The starting design is a 123-residue nanobody that sits against a mostly helical face of a DUF4180 domain-containing protein from Maritalea, holding it with CDR2 and CDR3.

The target: MTASDQIYAVPADHPPMAKVGDFMDHIGNAGYEGKTILVLPKSAIDPTFFDLRSGLAGEVTQKLVNYHLKCAIIGDFEAEIKQSNALRDYIYECNRGDYIQFVAHEDEIKL

The starting nanobody: QVQLVESGGGLAQAGGSLRLSCAASGRTFSRYSMAWFRQPPGKEREFVAAGYRYTGSTYYADSVKGRFTISRDNAKNTVYLQMNSLKPEDTAVYYCAAQRLPMFYQAGLYNYWGQGTQVTVSS

Residues are numbered sequentially along each chain, not by an antibody scheme. CDR2 gathers around the target helix bearing Asp89, Tyr90 and Glu93, while CDR3 reaches from that helix across the target's stretch from Leu52 to Val65. All structures and effects described here come from computation, not experiment. Each round edits the working design, the best nanobody so far, and is compared with it.

Binding after the CDR3 edit Gln106Ile is predicted to deteriorate. Glutamine hydrogen-bonds to the backbone of the target's Arg53 and rests against its Gly55. Isoleucine has no polar group to offer and meets the target's Gly58 instead. The pose shifts, and the binder's Tyr59 loses its bond to the backbone of target Asn85. A greasy, branched side chain may be a poor match for this patch of exposed backbone.

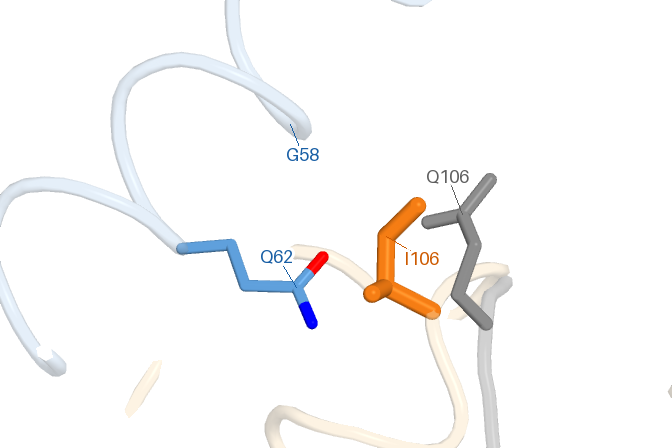
Gln106Ile near target Gly58 and Gln62, with the old binder laid onto the new pose, the old side chain in gray, the new one in orange and target residues in blue. Each close-up shows one of several predicted models, with close polar atoms joined by dashes; the description keeps to bonds found in a majority of the models.

Under Tyr59Lys, in CDR2, modelled binding is impaired. The tyrosine lies against the target's Asn85, Ala86 and Asp89, hydrogen-bonding to the backbone of the first two and to the aspartate. Lysine might seem a natural partner for that acid, yet it finds no lasting contact, and the binder's Tyr105 and Gln106 also lose their hold on target Arg53. A flexible charge apparently cannot replace a rigid ring with a well-placed hydroxyl.

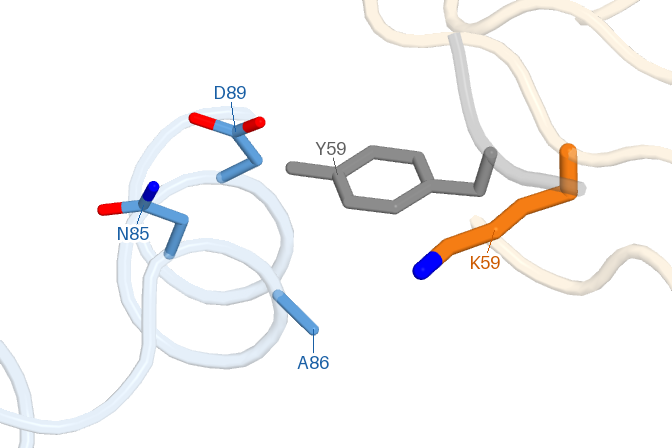
Tyr59Lys with target Asn85, Ala86 and Asp89.

Gln106Asn leaves predicted binding about unchanged, and the working design keeps its glutamine. The shorter amide gives up the bond to target Arg53 and touches target Gly58, much as isoleucine does. That bond therefore looks dispensable, and isoleucine's trouble more likely comes from its shape or lack of polarity.

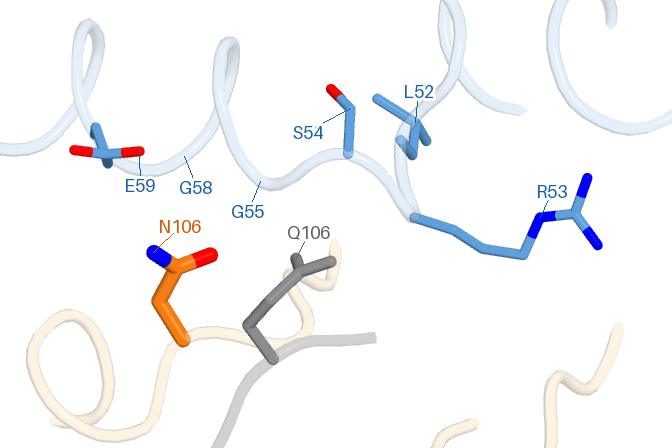
Gln106Asn beside the target's Leu52 to Gly55, Gly58 and Glu59.

Applied next door in CDR3, Tyr105Val is predicted to be detrimental. The tyrosine leans on the target's Leu52 and Arg53, whereas valine makes no sustained contact. With nothing else lost, the simplest reading is that this position needs a long reach.

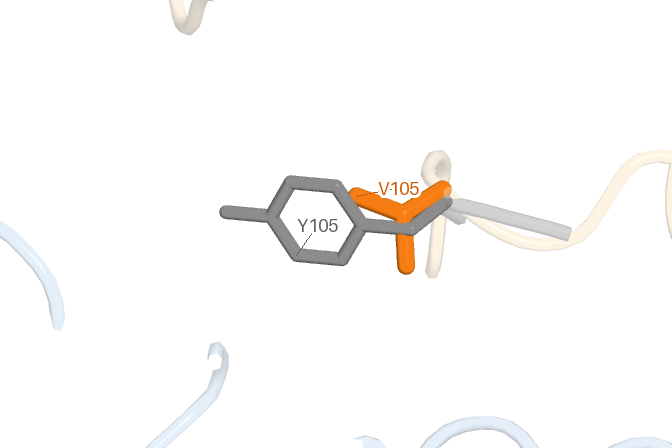
Tyr105Val, with the old binder laid onto the new pose and no target residue near enough to draw.

Computed binding after Phe104His remains comparable, so the edit is not kept. Histidine takes over this CDR3 phenylalanine's place against the target's Gly58 and Tyr90, although the binder's Leu109 loses its packing with target Gln62. The spot seems not to care whether the ring is oily or polar.

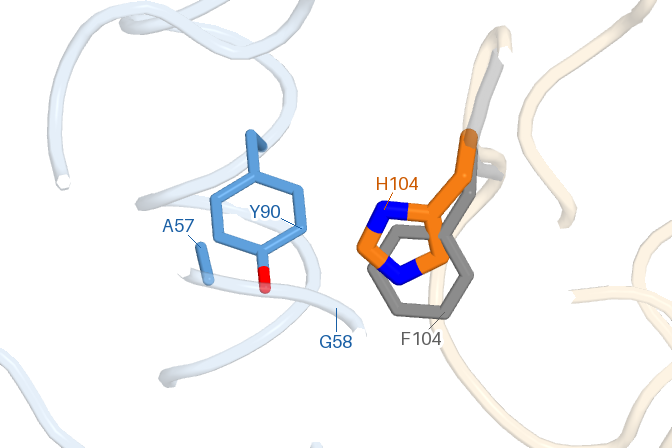
Phe104His with target Ala57, Gly58 and Tyr90.

With Tyr110Arg, binding is expected to be severely impaired. This CDR3 tyrosine only grazes the target's Gln62, yet the arginine variant cannot be placed on the target with any confidence. So slight a contact does not explain the loss. The ring may support the shape of the loop, which a long, charged side chain could upset.

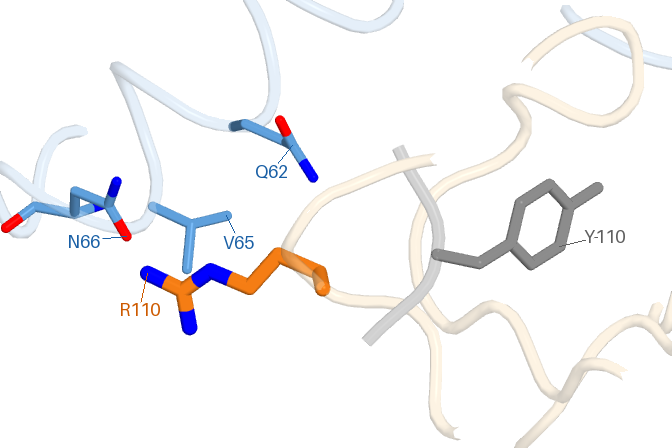
Tyr110Arg near target Gln62, Val65 and Asn66, with the variant laid onto the earlier design's pose.

Phe104Ala strengthens predicted binding and joins the working design. Alanine abandons the ring's contacts with target Gly58 and Tyr90 and makes no regular ones of its own. Elsewhere, the binder's Leu101 picks up target Gln62, while its Thr55 loses a backbone bond to target Glu93. Since swapping one ring for another makes little difference and removing it helps, the bulk may have kept CDR3 from settling comfortably.

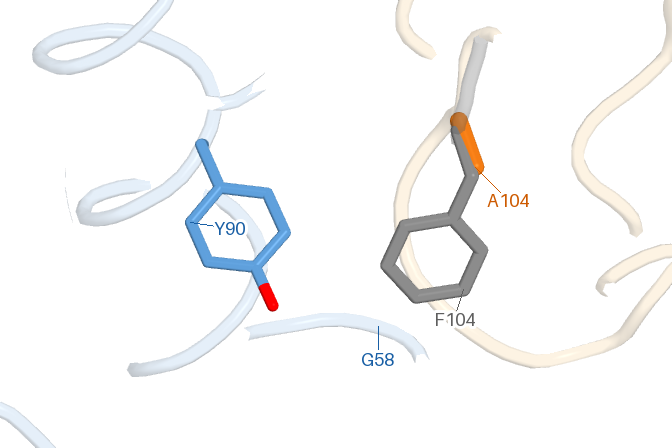
Phe104Ala with target Gly58 and Tyr90.

Pro102Phe, also in CDR3, is predicted to be detrimental to binding. Proline nestles among the target's Tyr90, Glu93 and Cys94, but phenylalanine points toward its Gly58 and Thr61. Backbone bonds in CDR2 reshuffle too: the binder's Arg53 loses one to target Glu93 and its Tyr59 one to target Ala86, while its Thr55 regains one to Glu93. Proline probably suits this niche because it is compact and stiffens the loop.

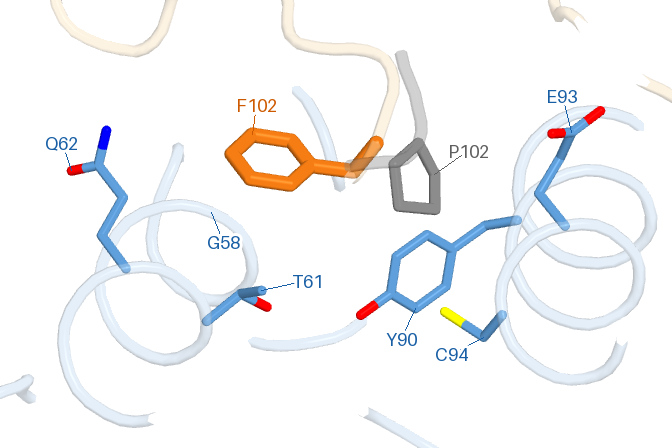
Pro102Phe among target Gly58, Thr61, Gln62, Tyr90, Glu93 and Cys94.

After the CDR2 edit Tyr54His, modelled binding stays comparable, and tyrosine is retained. Both rings lie against the target's Tyr92, Glu93 and Arg96, and both residues keep a backbone bond to Glu93. Histidine adds a hydrogen bond to that glutamate without a clear benefit, perhaps because water competes well for such bonds.

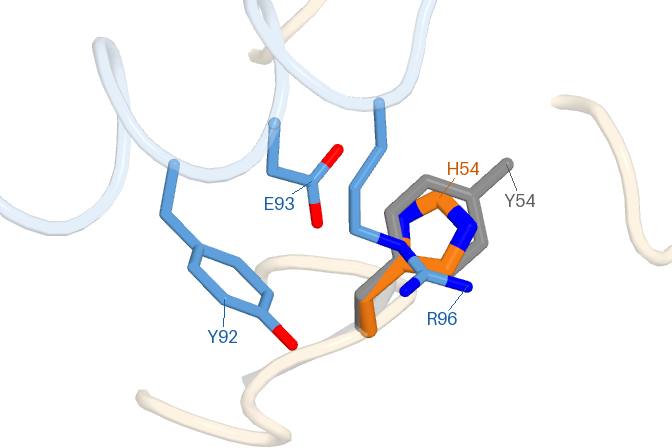
Tyr54His with target Tyr92, Glu93 and Arg96.

Under Ser57Asn, predicted binding is improved, and the edit is carried forward. This CDR2 serine hydrogen-bonds to the target's Asp89. Asparagine keeps that bond and is large enough to press against the aspartate as well. The gain plausibly comes from a snugger fit that sacrifices no polar contact.

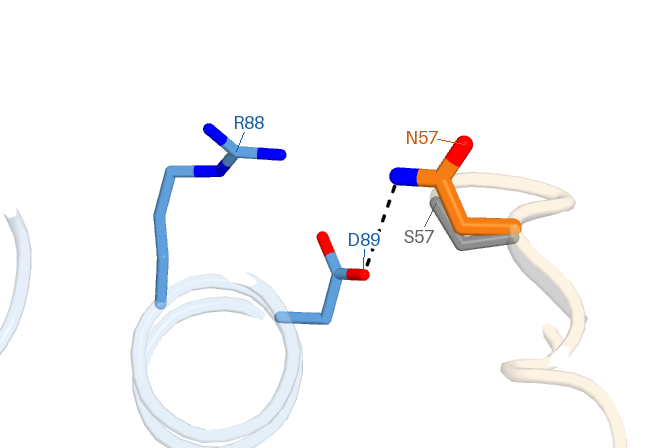
Ser57Asn with target Arg88 and Asp89.

Tyr52Asp/Pro102Tyr greatly weakens computed binding. In the working design, the binder's Tyr52 in CDR2 covers the target's Asp89, Tyr90 and Glu93 and hydrogen-bonds to the backbone of its Ala86. Aspartate loses all of this and would bring a negative charge to an acidic patch. The new Tyr102 leaves the proline's niche, bonding to the backbone of target Leu52 and lying along target Gly55, Ala57, Gly58 and Tyr90 in a different overall pose. Either edit could be harmful, and their shares cannot be separated.

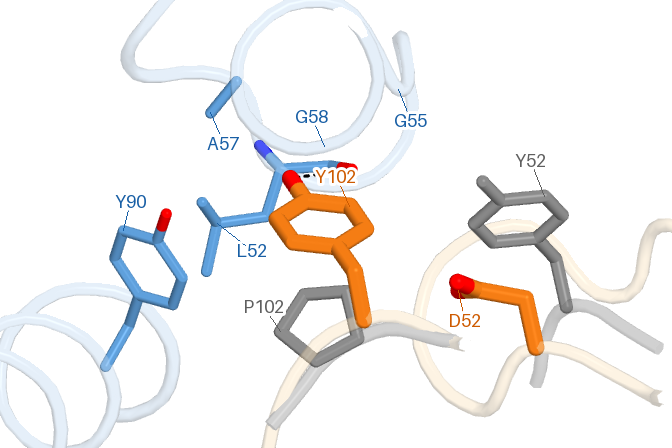
Tyr52Asp/Pro102Tyr with target Leu52, Gly55, Ala57, Gly58 and Tyr90, the old binder laid onto the new pose.

On its own, Asn111Asp is predicted to be neutral and is not adopted. The asparagine, late in CDR3, has no persistent partner on the target, and aspartate only brushes the target's Gln62. The position seems peripheral enough to take a charge.

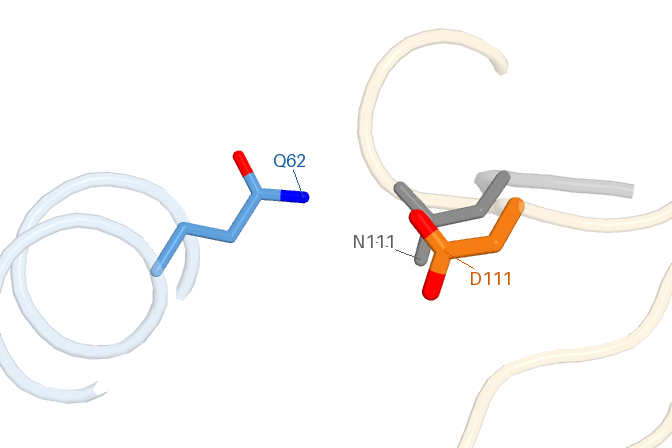
Asn111Asp near target Gln62.

Binding after Gln99Thr is expected to deteriorate. Neither side chain holds on to the target, but further along CDR3, Leu101 loses target Val65 and Pro102 loses target Cys94. The effect looks indirect: glutamine may brace the loop in a way that short, branched threonine cannot.

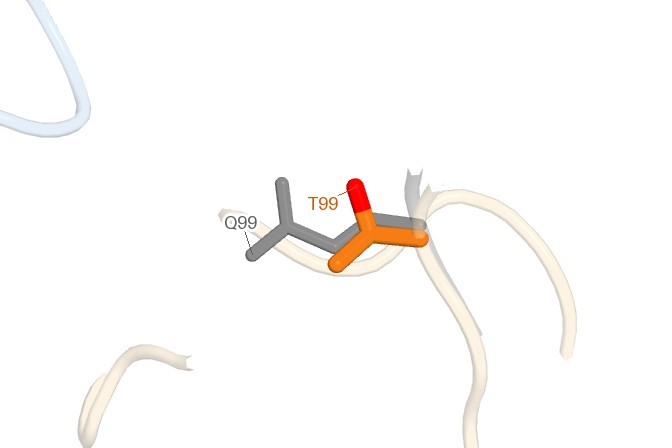
Gln99Thr, with no target residue close enough to draw.

Under Tyr52Arg/Tyr54His, modelled binding is badly impaired. Arginine forms salt bridges with the target's Asp89 and Glu93, but gives up the tyrosine's contact with target Tyr90 and its bond to target Ala86. His54 comes away from the target, and the binder's Arg53, Thr55 and Tyr59 all shed hydrogen bonds. Histidine alone is tolerated in an earlier working design, so suspicion falls on the arginine or the combination. Matching charges apparently cannot make up for an unsettled CDR2.

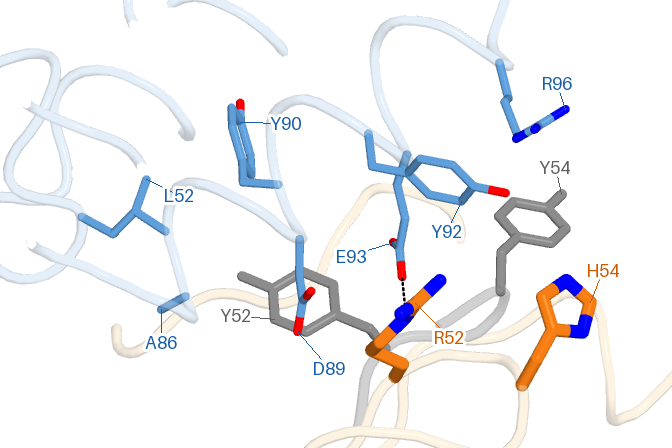
Tyr52Arg/Tyr54His with target residues including Ala86, Asp89, Tyr90, Tyr92, Glu93 and Arg96.

Thr55Val weakens predicted binding. In the working design, this CDR2 threonine hydrogen-bonds to the target's Asp89 and touches its Tyr92. Valine, nearly the same shape, stays against both and gains contact with target Glu93, including a backbone bond, but has no hydroxyl for Asp89. The binder's Tyr54, Tyr59 and Gln106 each lose some packing too. Replacing a hydrogen-bond donor with a methyl group beside a carboxylate is the likely cost.

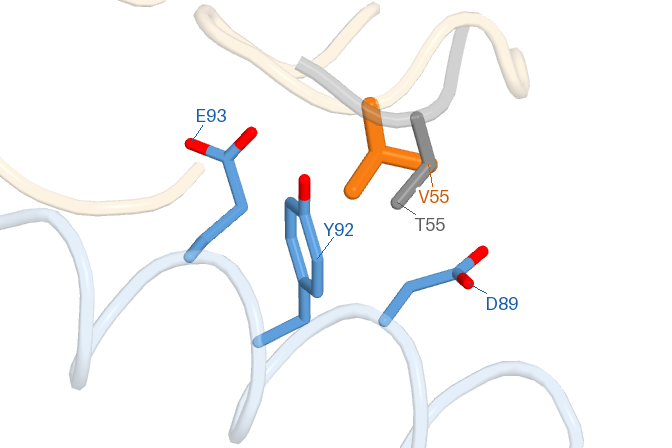
Thr55Val with target Asp89, Tyr92 and Glu93.

Applied to this binder, Asn111Ser is predicted to be neutral, so the working design stands. Serine, like asparagine, stays clear of the target, which fits a position that accepts various small polar residues.

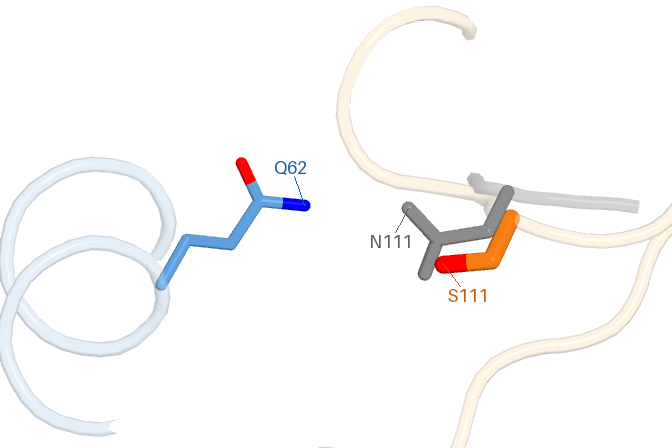
Asn111Ser near target Gln62.

Computed binding after Tyr52Phe/Asn111Asp improves, and both edits are kept. Phenylalanine preserves the ring's contacts with target Asp89, Tyr90 and Glu93, and rests against target Ala86 where the hydroxyl used to bond. Asp111 again just skims target Gln62. Because Asn111Asp alone is neutral in the same design, Tyr52Phe is the likelier source of the gain, though it is never tried alone. The site may prefer a plain ring to one whose hydroxyl must be accommodated.

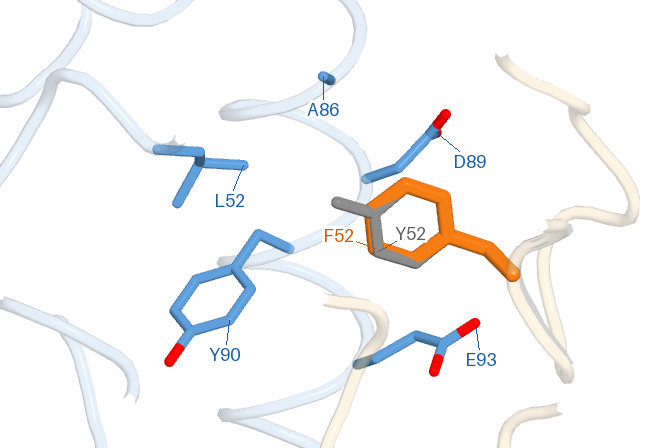
Tyr52Phe with target Leu52, Ala86, Asp89, Tyr90 and Glu93.

The best design overall thus carries Tyr52Phe/Ser57Asn/Phe104Ala/Asn111Asp. It is predicted to bind far better than the starting nanobody, with a confidently modelled interface.

Its sequence: QVQLVESGGGLAQAGGSLRLSCAASGRTFSRYSMAWFRQPPGKEREFVAAGFRYTGNTYYADSVKGRFTISRDNAKNTVYLQMNSLKPEDTAVYYCAAQRLPMAYQAGLYDYWGQGTQVTVSS

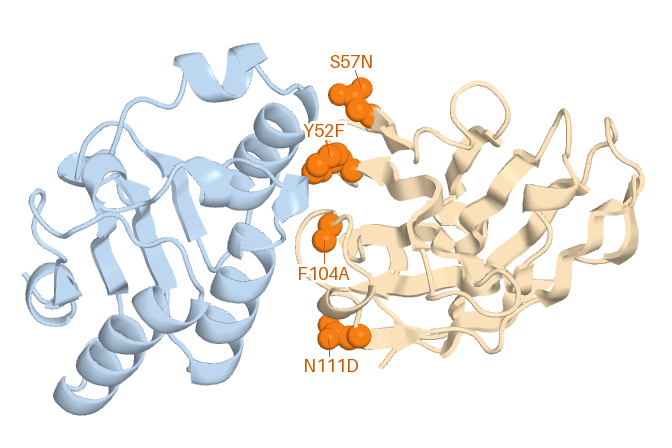
The whole final complex, with the target in pale blue, the binder in pale orange and side chains that differ from the start as orange spheres.

For this target, the predictions favor a CDR2 that meets the acidic helix with rings and neutral hydrogen-bond donors. That means phenylalanine at binder position 52 over target Tyr90, a ring at 54 beside target Glu93 and Arg96, and Thr55, Asn57 and Tyr59 all bonding to target Asp89. The binder's Arg53 supplies a salt bridge to Glu93, though it is never varied.

In CDR3, they favor compact Pro102 against target Tyr90 and Cys94, a small residue at 104, long-reaching Tyr105 on target Leu52 and Arg53, and an amide at 106. The binder's Leu101 and Leu109, also unvaried, cover the target helix around Gln62. Its Gln99 and Tyr110 seem worth keeping despite little direct contact, while position 111 is permissive. The predictions argue against trading the rings at 52, 59 or 110 for charges, putting a large aromatic at 102, or replacing the polar side chains at 55 and 106 with greasy ones.